Designing a nanobody against a bacterial Ig-like domain

This site poses a mixed chemical problem: acidic side chains, small polar residues and exposed backbone lie beside nonpolar patches, and a binder has to suit them all. The target is an Ig-like domain-containing protein from Gammaproteobacteria, possibly one domain of it. All structures and binding effects here come from calculation, not experiment.

Target: MNNHATRYGLWVLALSALSQPAQASTWQICRMDVRITEVVKRPYPQLQAQILKITPASATVECPEVGTTLTFTPETTDYQAPLPRRQWPGKGQSVRVDYRYLDGICKGDGNDYACRIKHYPLVDR

Starting nanobody: EVQLVESGGGLVQTGDSLRLSCAASGSPLSYLIAAWFRQAPGKQRELVARVSFDGSLKYADFAKVRFTISRDTAKQTVYLQMSSLRPEDTAVYYCAVNRFGTDYWGQGTQVTVSS

The predicted pose of the binder on its target:
Amino acid sequence: MNNHATRYGLWVLALSALSQPAQASTWQICRMDVRITEVVKRPYPQLQAQILKITPASATVECPEVGTTLTFTPETTDYQAPLPRRQWPGKGQSVRVDYRYLDGICKGDGNDYACRIKHYPLVDR
Amino acid sequence: EVQLVESGGGLVQTGDSLRLSCAASGSPLSYLIAAWFRQAPGKQRELVARVSFDGSLKYADFAKVRFTISRDTAKQTVYLQMSSLRPEDTAVYYCAVNRFGTDYWGQGTQVTVSS
């Protein structure tokens, strides 16, 4: 009797395999040279740093401004995981952050709203 | 593909006001970064004003008091209201939009401010 659910499942899987790739935003990148000034502990540990130099990847990329303070959780170079605390740079160290963001439209309760996913990978020089 | 067409430029006198318009087609302006840039002869293109995808605004220092950017998504138009124009504001003004990481530019509209 209920083989149509199995047929629908296979058909849905085949349609999922044929789904259009999502038209995703491209990562917008600001290469930042920063100097660590503090570890902020509340509400959770983050680094504070003074921004020394910024190189935006294109004219419309929204970068923070040189001389301002950045507060962030550092990530692995591939931005897939937080950097373990024992690997965090210390106060006074200069590091390069490839700050990146991805803009999109998020949905909730039938309303669309702008959302921005941000990452702060530390990169080797 | 996004197409942008600027209008509203022209020859004006010091102290005059102008409103530049940038008509967009090919994609909705909602949730996109939109900006005005200008380029004077012999100078690099510079940001005048930007409206972020979330509606927040940024102005160059020279523009903070005298210029206002706005976006009307229903009319698919970005505006730059310029007041108290000075000869140093003479430039080609360009509209720009960033969509999915790609910059789109209009052809520019000339603004010339005489003494």

Numbering is sequential along each chain, not by an antibody scheme. Each round edits the current lead, initially the starting nanobody, and is compared with it.

In the starting model, the binder's CDR1 sets Y31 against target I105 and A114. Binder I33, R50 and S52 gather around target E62, while CDR3 meets target Q23, T26 and T60.

Q: Does S52->T give the target a stronger partner?

A: No, a weaker one is predicted. In CDR2, S52 hydrogen-bonds to target E62. Threonine keeps the hydroxyl, so its added methyl may fit poorly, but the variant cannot be placed reliably enough to tell.

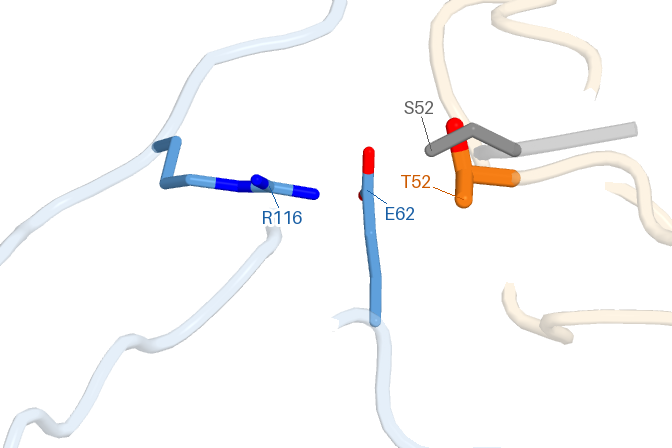
S52->T near target E62 and R116, with the old side chain gray, the new one orange and target residues blue. Only one of the repeated predictions is pictured each time, with dashes for its possible hydrogen bonds; the text goes by what most predictions agree on, which may be fewer bonds.

Q: Is S52->A with F100->G a stronger binder, a weaker one, or no change?

A: Weaker, by prediction. Alanine removes the hydroxyl that bonds to target E62, and glycine removes the CDR3 ring resting on target Q23. No dependable arrangement emerges, and either edit could be responsible.

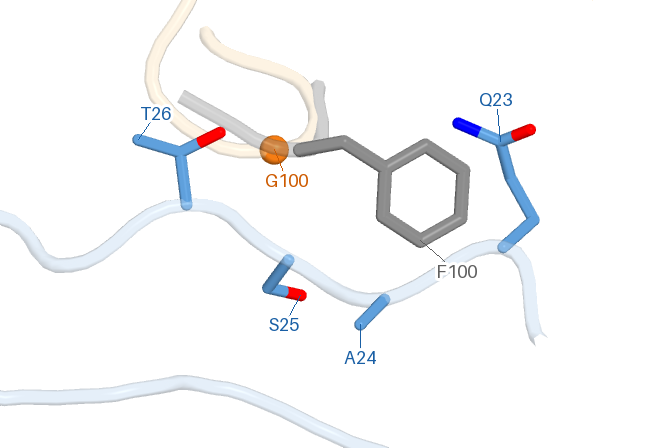
F100->G, laid onto the earlier pose, near target Q23 to T26.

Q: Is the version with A96->Y and G101->Y a better binder?

A: No, it is predicted to be poorer. These small CDR3 residues only graze the target, A96 at T60 and G101 at T26 and Q28. The new rings may lack room, though their placement is uncertain.

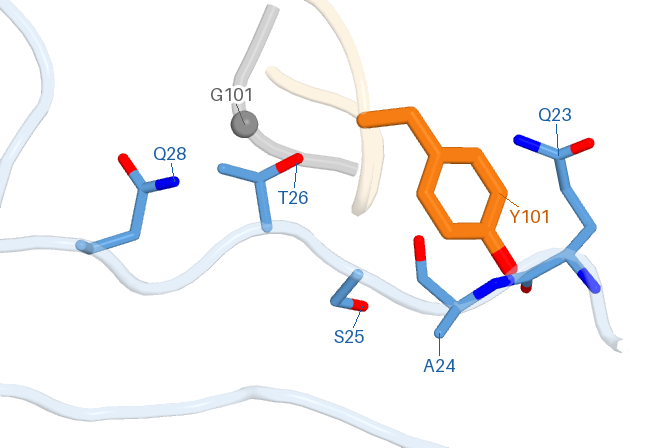
G101->Y, laid onto the earlier pose, near target T26 and Q28.

Q: Would you expect V97->L with F100->L to help the binder engage?

A: Yes, it should help, and this becomes the current lead. CDR3 position 97 makes no lasting target contact either way. L100 keeps the contact with target Q23 and the backbone pairing with T26, loses another hydrogen bond to T26, and adds S25. Leucine may fit this stretch better, or L97 may steady the loop.

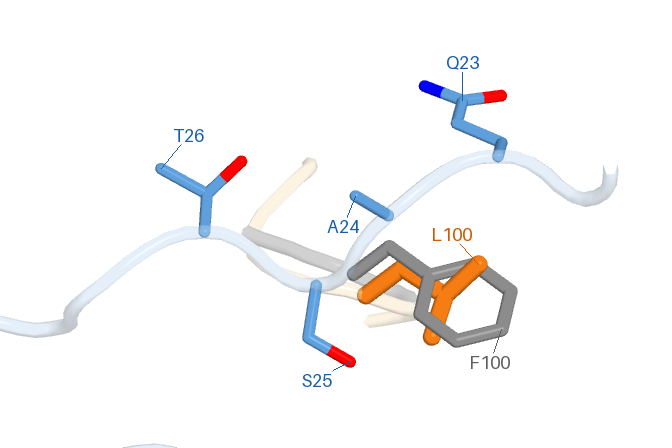
F100->L beside target Q23 to T26.

Q: With F53->E, does the binder hold on any differently?

A: Yes, it loses much of its predicted hold. F53 in CDR2 lies across target D103, A114, C115 and R116. Glutamate has no trustworthy placement, and plausibly gives up that broad contact while bringing negative charge near target D103.

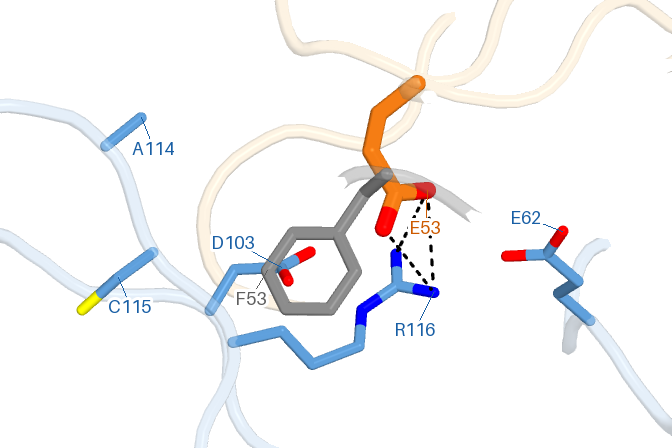
F53->E near target D103, A114, C115 and R116.

Q: Do Y31->L, I33->H and G101->R make a stronger partner?

A: No, a far weaker one in the model. The edits remove the ring on target I105 and A114, put a polar residue against target E62, and enlarge the CDR3 glycine. The binding geometry is unresolved, and no single edit can be blamed.

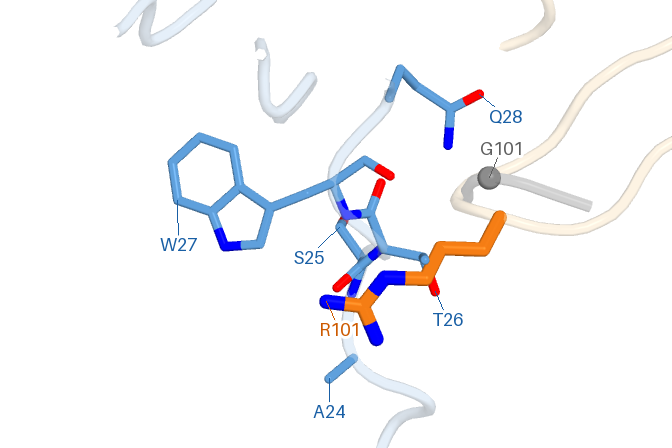
G101->R, laid onto the earlier pose, near target A24 to Q28.

Q: Where does Y31->H with L100->Q belong: stronger, weaker or unchanged?

A: With the weaker predicted binders. H31 keeps target I105 but loses A114. Q100 still touches target Q23 and S25, though its bond to T26 is no longer backbone to backbone. Binder D103 gains a hydrogen bond to target A59's backbone, apparently too little to offset the more polar replacements.

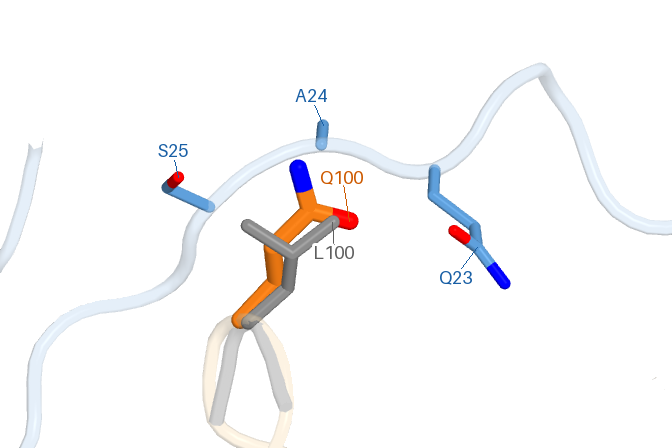
L100->Q beside target Q23, A24 and S25.

Q: Does S52->F make a better binder than the current lead?

A: No, a much poorer one is predicted. Phenylalanine cannot make serine's hydrogen bond to target E62. A rigid, nonpolar ring probably suits that acid badly, although the variant's position is unclear.

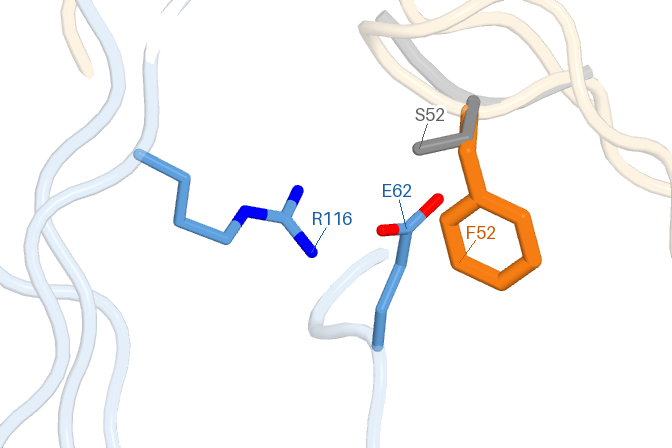
S52->F, laid onto the earlier pose, near target E62 and R116.

Q: Should Y31->R with F53->Y help engagement?

A: No, it should hinder it. Y53 keeps phenylalanine's contacts, but R31 holds only target I105, dropping A114, and binder L100 loses target Q23. That points tentatively to position 31, though the added hydroxyl at 53 could also matter.

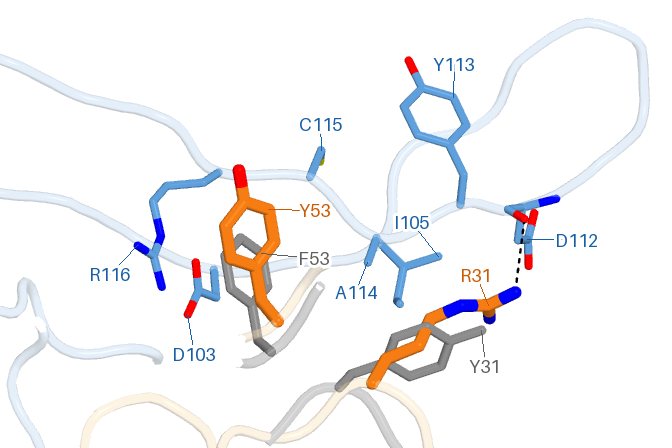
F53->Y and Y31->R near target D103, I105 and D112 to R116.

Q: Do L100->P and G101->R change the binder's hold?

A: Yes, the computed hold falls sharply. Proline lacks a backbone NH and could disrupt L100's pairing with target T26, while arginine adds bulk next door. Both explanations are inferences, since no reliable complex emerges.

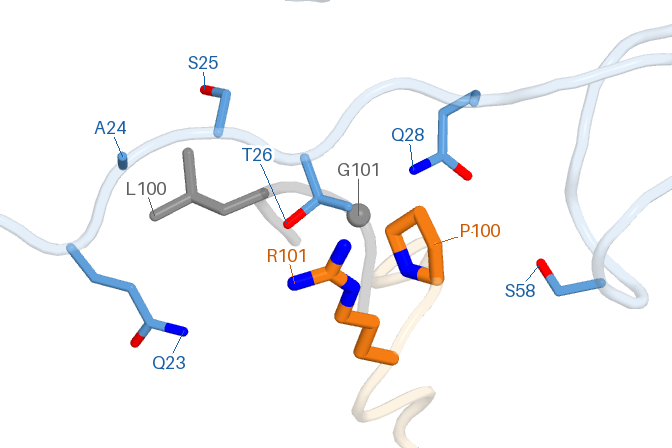
L100->P and G101->R, laid onto the earlier pose, near target Q23 to T26 and Q28.

Q: Does K58->R offer the target a stronger partner?

A: No, a roughly equivalent one is predicted, and lysine stays. This CDR2 position keeps its salt bridge to target E65, though lysine's close packing there is lost. Either positive side chain seems to serve.

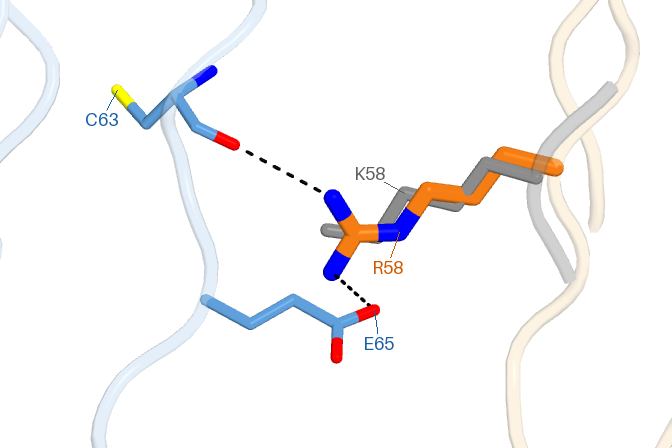
K58->R near target C63 and E65.

Q: How would you sort F53->V: stronger, weaker or no change?

A: Far weaker, by prediction. Valine is nonpolar but probably too short to span target D103 and A114 to R116. Its placement is uncertain, yet alongside the glutamate result it suggests a need for the ring's breadth.

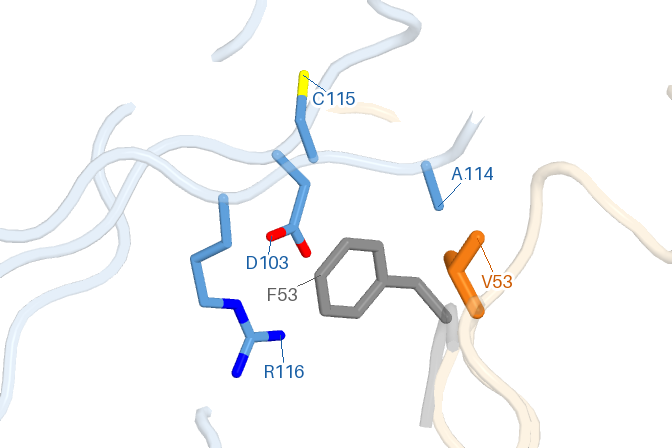
F53->V, laid onto the earlier pose, near target D103 and A114 to R116.

Q: Is the G101->E version a better binder?

A: No, its predicted binding is far poorer, this time with position 101 changed alone. No convincing arrangement is found. Space near target T26 and Q28 may be tight, or the loop may need glycine's flexibility.

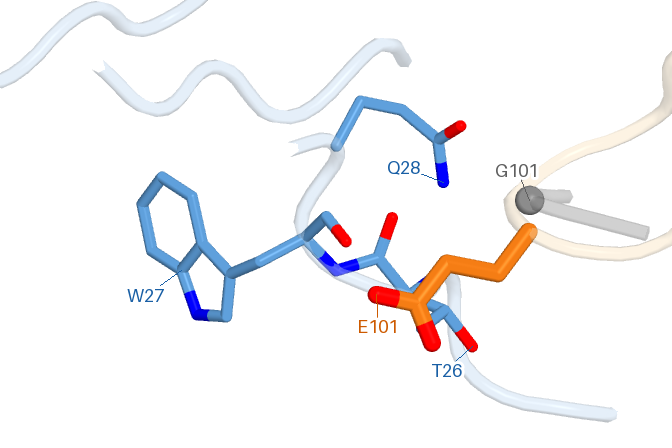
G101->E, laid onto the earlier pose, near target T26, W27 and Q28.

Q: Would you expect Y31->F, S52->R and L100->F to help?

A: Yes, they should, and all three enter the current lead. F31 adds target D112 and Y113 to I105 and A114. R52 rests against target E62 in place of serine's hydrogen bond. F100 keeps S25 and the T26 pairing, but leaves Q23 for target D103, G104 and I105.

Elsewhere, binder R50 trades its E62 salt bridge for a hydrogen bond to target A59's backbone, and binder F53's backbone bonds to E62. The interface seems to have resettled, with arginine's flexible, positive side chain plausibly suiting the acid. No edit can be credited alone.

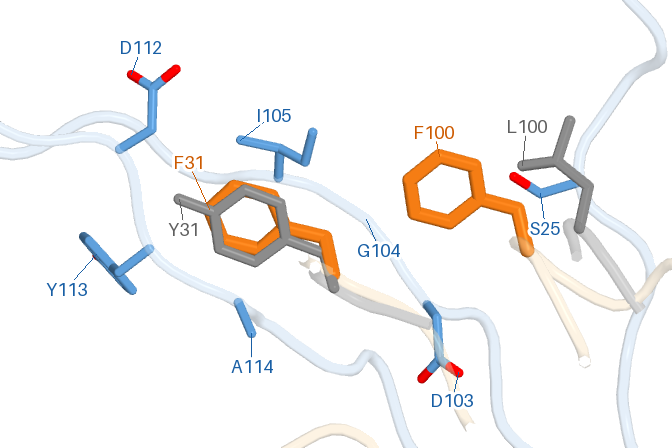
L100->F and Y31->F near target S25, D103 to I105 and D112 to A114.

Q: With D103->E in the binder, is the hold any different?

A: Yes, it is predicted to hold on better, and the edit is carried forward. This CDR3 acid keeps its hydrogen bonds to target S58 and T60 and gains others to the backbone of A59 and T60. The extra reach apparently outweighs a lost bond from binder G101's backbone to target Q28.

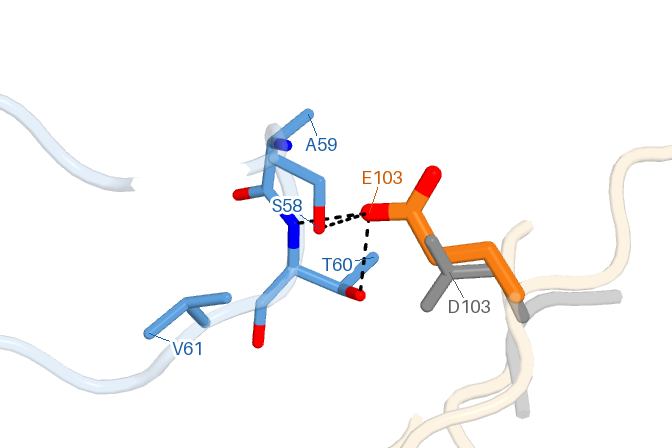
Binder D103->E beside target S58 to V61.

Q: Do F31->L, K58->H and G101->Y yield a stronger partner?

A: No, a much weaker one is computed. The edits remove the ring over target I105 and D112 to A114, likely weaken the salt bridge to target E65, and replace the glycine again. With the geometry in doubt, their shares cannot be separated.

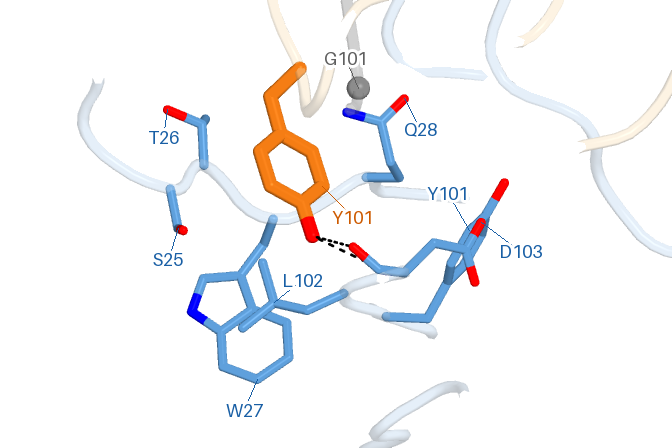
Binder G101->Y near target S25 to Q28 and Y101 to D103.

Q: Are F31->Y, N98->H and F100->L together stronger, weaker or no change?

A: Far weaker in prediction, with no dependable placement. N98 in CDR3 hydrogen-bonds to target Q28 and T60, which histidine may not manage. Y31 and L100 both served in an earlier lead, but may not suit the resettled interface.

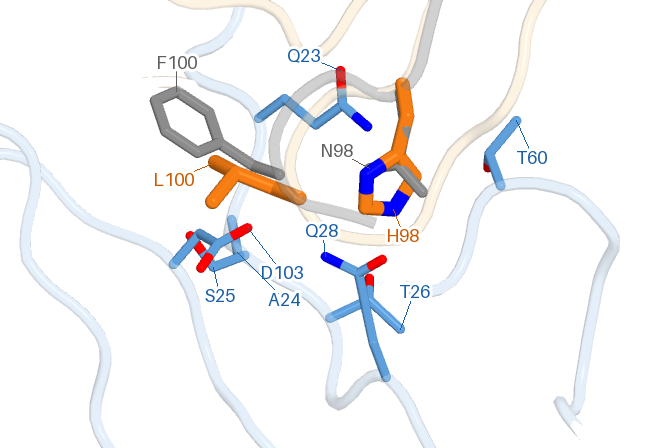
F100->L and N98->H, laid onto the earlier pose, near target Q23 to T26, Q28 and T60.

The best design overall carries Y31->F, S52->R, V97->L and D103->E, with phenylalanine restored at 100. Its predicted binding is far better than the start's, and its modelled interface is moderately confident.

Final nanobody: EVQLVESGGGLVQTGDSLRLSCAASGSPLSFLIAAWFRQAPGKQRELVARVRFDGSLKYADFAKVRFTISRDTAKQTVYLQMSSLRPEDTAVYYCALNRFGTEYWGQGTQVTVSS

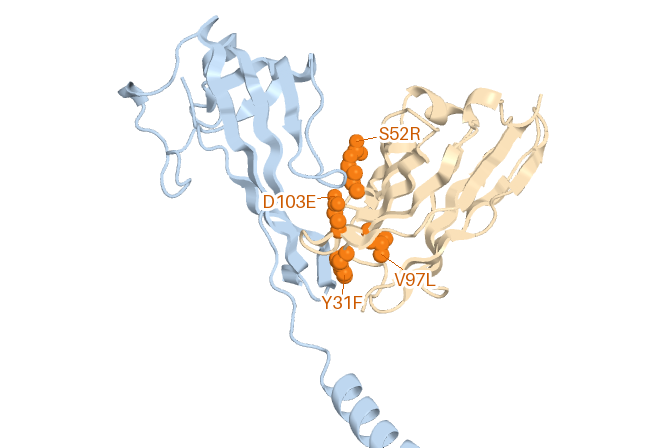
The final complex, with the target pale blue, the binder pale orange and side chains that differ from the start as orange spheres.

For this target, the predictions favor aromatic rings at binder positions 31 and 53, covering the surface around target I105 and A114, and a large nonpolar residue at 100 whose backbone pairs with target T26. They favor a positive charge at 58 facing target E65 and, at least alongside F31 and F100, arginine at 52 against target E62. The target's S58 to T60 loop suits glutamate at binder 103, with binder N98 bonding to T60 and framework F37 and W105 resting against the loop.

They argue against replacing binder G101, putting a short or acidic side chain at 53, or using threonine or phenylalanine at 52. More tentatively, since these edits came with others, they disfavor leucine, histidine or arginine at 31, histidine at 98, and glycine, proline or glutamine at 100.